Student: A lysine stands at one edge of a largely nonpolar, helical site on our target, a glutathione transferase from Mycosphaerellales. The binder is a 77-residue minibinder.

Target: MSAAALLPITSTFALPLSIYHIFLQVRVSFKRIASRTSLEASSKPQSEKNDDPLLAAFRAQSNFTENVPLALILAGAVELNGGSKTVLTAALSALVVFRIAHAEYGLMAKGYGGKGRPIGFFGTAGVIVGLAAYGAWLARGN

Starting binder: GVREAAKDYITKLYERYKDDEDGDYKFFGDVATILTVDQIAKDSPEIQKALEKALKKAEENGDDLKVSAIKLFLAAA

Modelled complex:
């Protein structure tokens, strides 16, 4: 084995998650600018929440920021404590899928009603609780 | 289509990692990255245009894995 990188699995998945994080932030910025331009061209107020693409983009970014850094910290703890490469790979792969589902197939779907919203939310919660439990179990010497 | 482009990319990616003992997380990490870029490309004509330029360069360089990845991005967009 080469002189190993620390946290190779967590770092591998941090790349797509960080790229997606930046995309969510940039999308909020562009939607905010577009919303101001639309308001300046119209005297009418913005539509209700269910038709507000800025609000959907903001909630997608906020939910990601609230959950994914914690998931990465927990994955890192699991990996540092010698956690299974298979478990980490599966959990972090699932996390990527759940985040895309939550944002793109949930909140950005018309009316916030996409099936991706509950799937992404509960899937992410499962990954977080699962990694936390596994990390705690490993830290007790198991 | 998208299915054929995905099959091509996954086949080439598997060949890249099949002999790597750490290949499992590298393979799924690359798949996760592709999924993420695909979602971004769907939302951004500027990124789609940049991917078209990158495809031309990858074809000129003969980088078959990169060509396959970019074709998947553009097909999914």
């Amino acid at each position: 084995m080469s002189a190993a990188a620390l946290l190779p699995i967590t770092s591998t998945f941090a790349l797509p998650l960080s790229i997606y994080h930046i995309f969510l932030q940039v999308r909020v910025s562009f939607k905010r600018i577009a919303s101001r331009t639309s308001l300046e061209a119209s005297s009418k107020p913005q539509s209700e929440k269910n038709d507000d693409p800025l609000l959907a983009a903001f909630r997608a970014q906020s939910n990601f920021t609230e959950n994914v850094p914690l998931a990465l910290i927990l994955a890192g703890a699991v990996e540092l404590n010698g956690g299974s490469k298979t478990v980490l790979t599966a959990a972090l792969s699932a996390l990527v899928v759940f985040r895309i589902a939550h944002a793109e197939y949930g909140l950005m779907a018309k009316g916030y009603g996409g099936k991706g919203r509950p799937i992404g939310f509960f899937g992410t919660a499962g990954v977080i609780v699962g990694l936390a439990a596994y990390g705690a179990w490993l830290a007790r010497g198991n | 289509g998208v299915r054929e482009a995905a099959k091509d990319y996954i086949t080439k990616l598997y060949e890249r990692y099949k002999d790597d003992e750490d290949g499992d997380y590298k393979f799924f990490g690359d798949v996760a990255t592709i999924l993420t870029v695909d979602q971004i490309a769907k939302d951004s004509p500027e990124i789609q245009k940049a991917l078209e330029k990158a495809l031309k360069k990858a074809e000129e360089n003969g980088d078959d894995l990169k060509v396959s990845a970019i074709k998947l991005f553009l097909a999914a967009a």

How do they meet?

Tutor: The binder lays its second helix across the site, while its loop residue D22 forms a salt bridge with that lysine, the target's K85. Every structure and every verdict on binding here is computed, not measured. Each mutant is compared with the parent sequence, meaning the best design so far.

Student: What does D22→L do in that loop?

Tutor: Computed binding goes down. Leucine has no charge to pair with the target's K85, and the model no longer places the binder reliably. Losing the salt bridge is the likely cause.

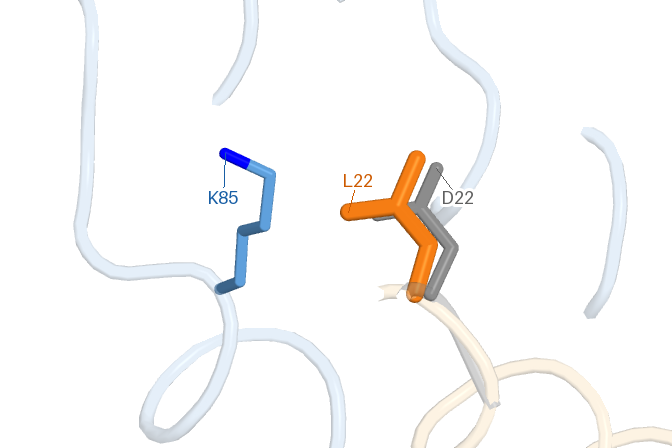
D22→L beside target K85, with the old side chain gray, the new one orange and the target blue. Here and below, any dashes link polar atoms that lie close in one sampled model; the text follows the consensus of the predictions, so the two can differ.

Student: And L35→A, in the second helix?

Tutor: Predicted binding is far weaker. The leucine only grazes the target's V97 and I100, yet with alanine no dependable complex emerges. Such light contacts don't explain so large a loss, though the leucine's bulk may support the surrounding packing.

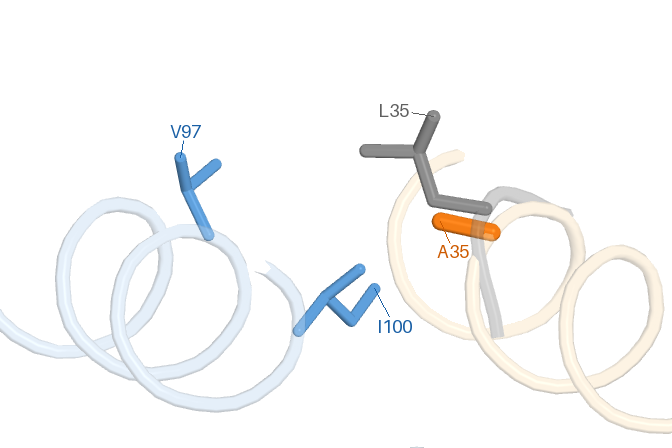
L35→A laid onto the parent's pose, with target V97 and I100.

Student: What about Y25→K, early in that helix?

Tutor: This mutant is much less likely to bind, by the model. The tyrosine rests against the target's P8, I9, T12 and T89, whereas the lysine version has no convincing placement. A flexible, charged chain is probably a poor substitute for a broad ring on this uncharged patch.

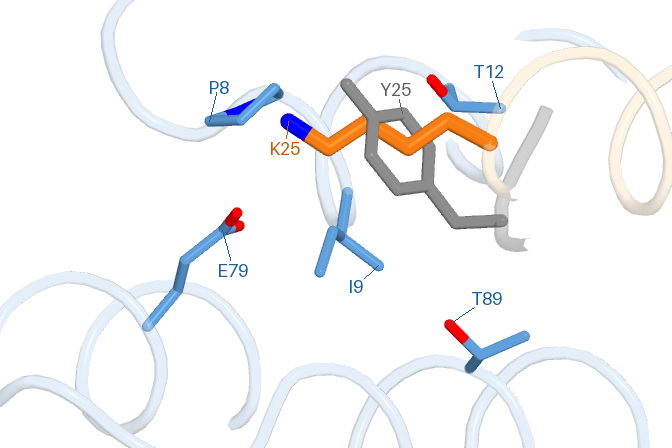
Y25→K laid onto the parent's pose, with target P8, I9, T12, E79 and T89.

Student: Farther along the helix, what happens with Q39→T and D43→Q together?

Tutor: Computed binding goes up, and both swaps enter the parent sequence. The binder's D43 has a salt bridge to the target's R27, but also sits near the target's negative E104. Neutral glutamine hydrogen-bonds to both and still leans on target F23. Position 39 shifts its contact from target I100 to E104. Elsewhere, the binder's L35 and I40 settle against target I100 and Y20 respectively, while its T36 lets go of target I19. Relief of charge repulsion is a plausible reason, but neither swap can be credited alone.

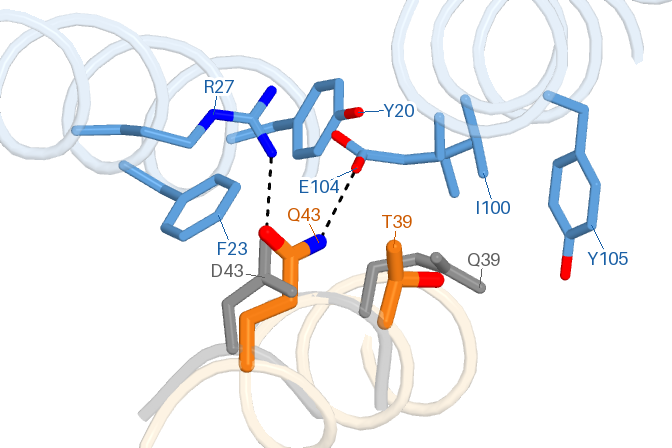
Q39→T and D43→Q with target Y20, F23, R27, I100, E104 and Y105.

Student: How does T36→L fare, in mid-helix?

Tutor: It weakens predicted binding. Leucine keeps threonine's contacts with target P16 and Y20 and adds V96 and I100, but the binder's A32 comes away from target P16. The larger side chain may prop the helix up, so extra contacts need not mean a better fit.

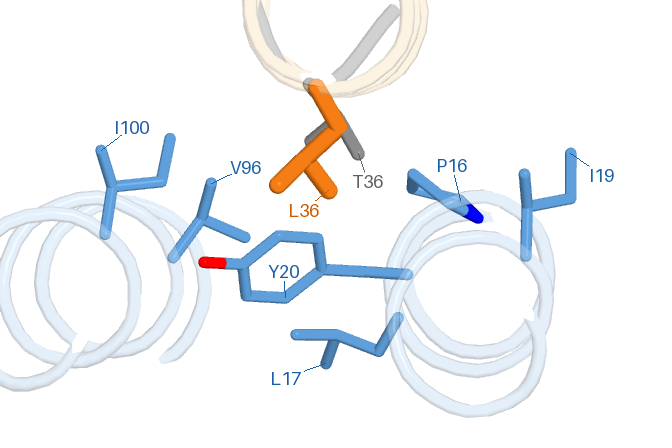
T36→L among target P16, L17, I19, Y20, V96 and I100.

Student: Back in the loop, what about D22→E?

Tutor: Computed binding holds about level, so the parent sequence keeps aspartate. Glutamate makes the same salt bridge to target K85, suggesting that charge matters more here than length.

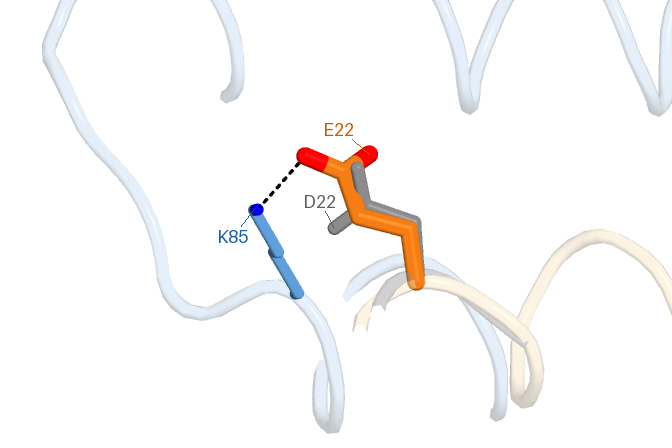
D22→E next to target K85.

Student: What comes of Y25→N?

Tutor: Computed binding drops steeply. The ring that covers target P8, I9, T12 and T89 is gone, and the binder's position becomes uncertain. Asparagine is neutral, so what it and lysine both seem to lack is tyrosine's large packing surface.

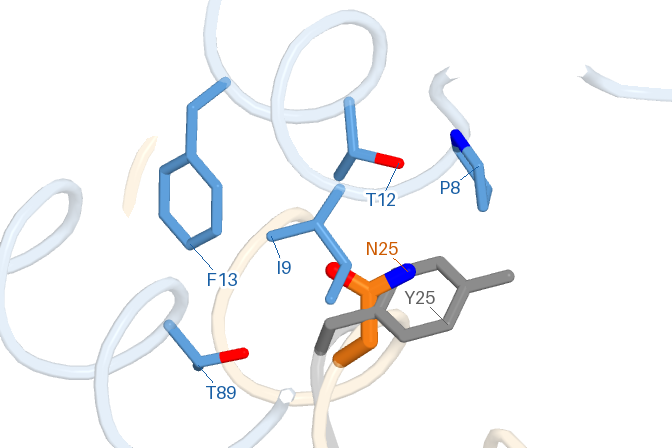
Y25→N with target P8, I9, T12, F13 and T89.

Student: And L35→I?

Tutor: Predicted binding is essentially unchanged, and leucine stays. Isoleucine only brushes target I100, which leucine presses against. Taken with the alanine mutant, this suggests that the position needs nonpolar bulk more than one exact shape.

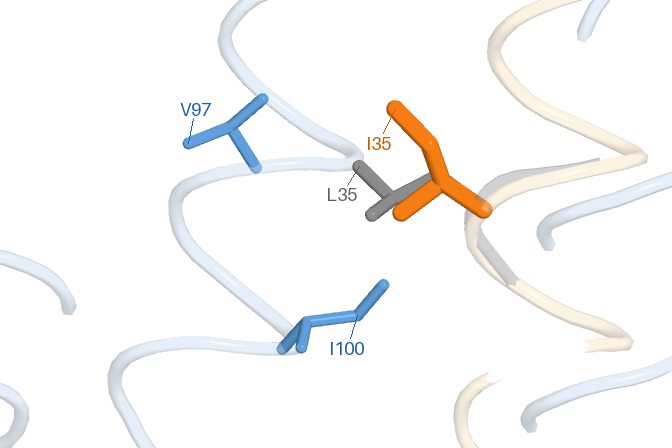
L35→I near target V97 and I100.

Student: What does T39→F do?

Tutor: By the model, it makes the design less likely to bind. The ring keeps threonine's contact with target E104 and reaches F23, while the binder's T36 and I40 both pick up target I19. However, the binder's L35 loses target I100, its I40 loses target Y20, and its Q43 loses the hydrogen bond to target R27. Making room for the ring appears to disturb its neighbours.

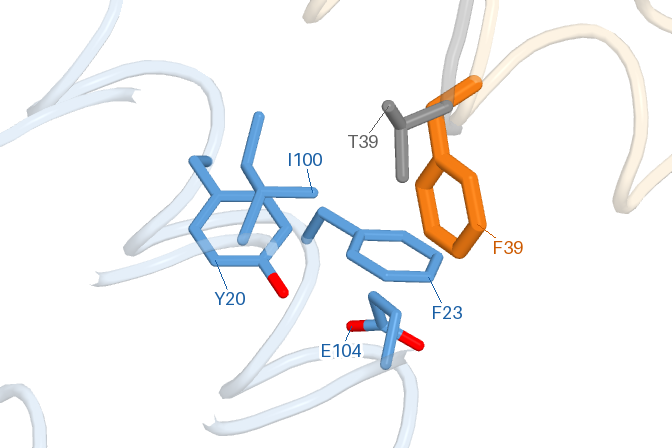
T39→F with target Y20, F23, I100 and E104.

Student: And T39→V at the same spot?

Tutor: There is no real change in computed binding, so threonine remains. Valine touches target I100 as well as E104. It has nearly threonine's shape, which implies that the hydroxyl is dispensable.

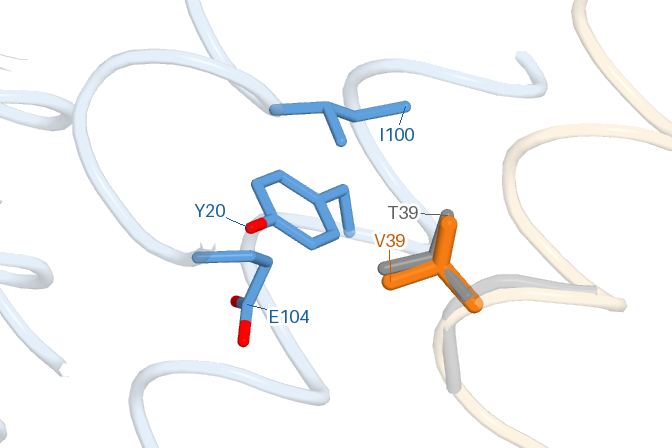
T39→V with target Y20, I100 and E104.

Student: Next door in the helix, how does D38→M turn out?

Tutor: Predicted binding is stronger, and this mutant becomes the parent sequence. Neither aspartate nor methionine makes lasting contact with the target, but the binder's T36 and I40 both gain contact with target I19. The effect looks indirect. Methionine suits a helix better than aspartate does, so it may steady this one.

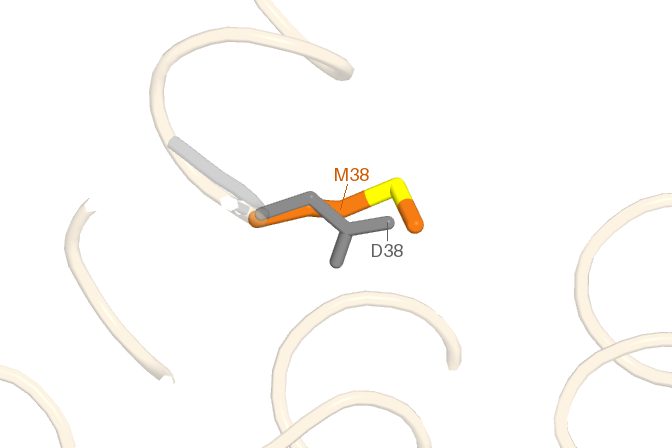
D38→M, with no target residue close enough to draw.

Student: What about I34→V, a helical turn earlier?

Tutor: Computed binding rises, and valine joins the parent sequence. Neither side chain consistently reaches the target, so the contacts leave this gain unexplained.

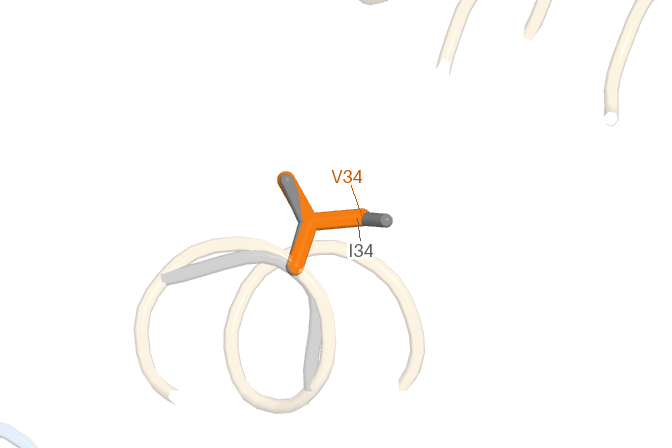
I34→V, with no target residue within drawing range.

Student: What if D22→T in the loop is paired with I40→M in the helix?

Tutor: The pair gives weaker predicted binding. Threonine gives up the salt bridge to target K85. Methionine keeps isoleucine's contacts with target I19 and F23 but misses Y20, and the binder's T36 slips off target I19. Either swap, or both, could be responsible.

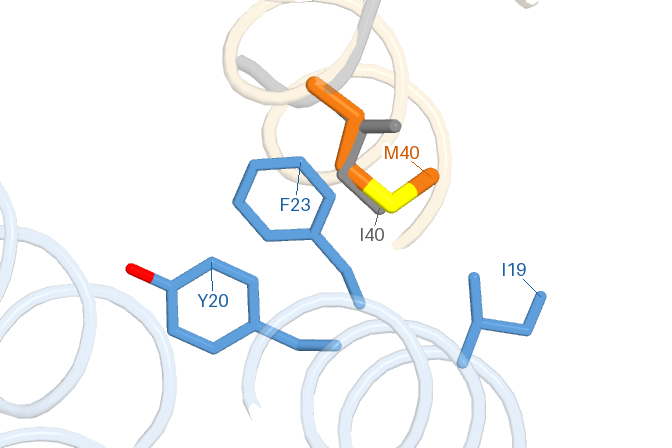
I40→M with target I19, Y20 and F23.

Student: How about G29→L, within the second helix?

Tutor: The model finds this mutant far less likely to bind. Glycine just skims target T12 and F13, and with leucine there is no trustworthy bound arrangement. The helix probably passes too close to the target here to admit a large side chain.

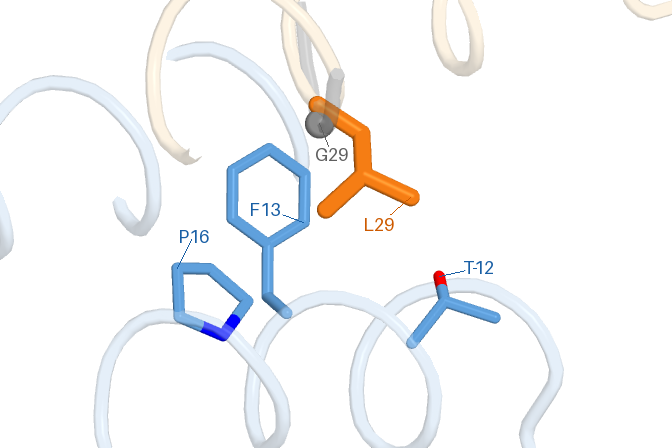
G29→L laid onto the parent's pose, with target T12, F13 and P16.

Student: And A32→V together with T39→L?

Tutor: Computed binding falls. Valine retains alanine's contacts with target F13, P16 and V96 and adds S93. Leucine reaches target Y20 and I100 besides E104, but the binder's T36 loses target P16. The added bulk may crowd the interface, though the two effects can't be separated.

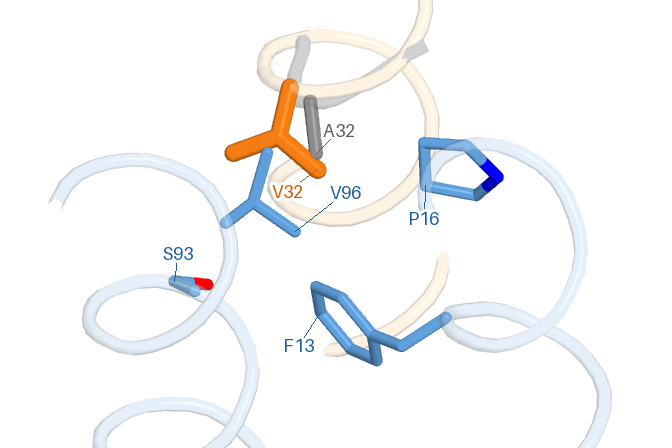
A32→V among target F13, P16, S93 and V96.

Student: What do F28→Q and T39→A do together, on that same helix?

Tutor: Predicted binding comes out weaker. Glutamine still meets target T89, as phenylalanine does, while alanine touches target I100 instead of E104. The binder's L35 loses target I100, its I40 loses target I19, and its Q43 no longer hydrogen-bonds to target R27. Reduced packing surface may loosen the fit, but neither swap is tested alone.

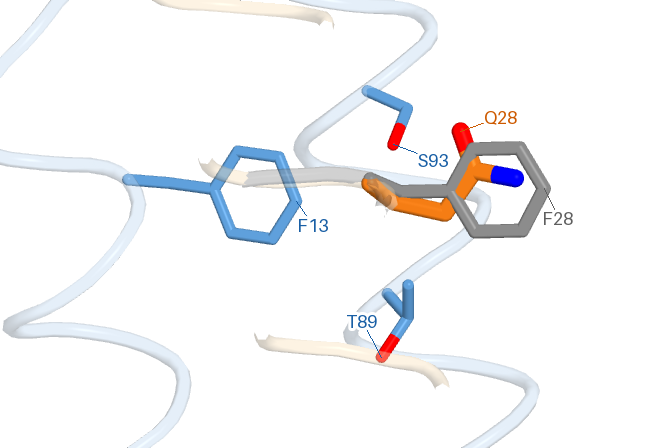
F28→Q with target F13, T89 and S93.

Student: Which sequence ranks highest overall?

Tutor: The one carrying I34→V, D38→M, Q39→T and D43→Q. Its predicted binding is far stronger than the starting binder's, and its interface is modelled with confidence.

Final binder: GVREAAKDYITKLYERYKDDEDGDYKFFGDVATVLTVMTIAKQSPEIQKALEKALKKAEENGDDLKVSAIKLFLAAA

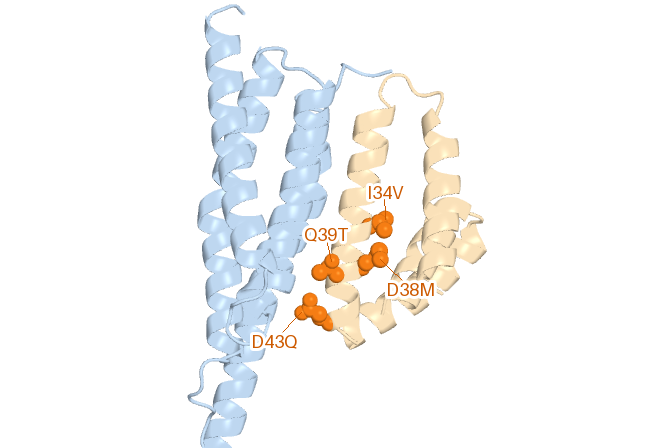
The whole final complex, with the target pale blue, the binder pale orange and the side chains that differ from the start as orange spheres.

Student: So what does this target want from a binder?

Tutor: The predictions favor a closely fitted helix with polar partners at both ends. At one end, an acidic residue at binder position 22 pairs with target K85, the binder's Y25 ring covers target P8, I9, T12 and T89, and its F28 also rests on T89.

Through the middle, they favor glycine at 29, leucine or isoleucine at 35, threonine at 36 and compact threonine or valine at 39. The top design also keeps A32 against target F13, P16 and V96, and I40 against target I19, Y20 and F23. At the far end, its neutral Q43 hydrogen-bonds to target R27 and E104. The evidence for binder positions 28, 32, 40 and 43 comes only from paired swaps. Away from direct contact, the binder's V34 and M38 each raise computed binding.

The predictions argue against removing the charge at 22, the ring at 25 or the bulk at 35, and against putting large side chains at 29, 36 or 39, even when they reach more of the target.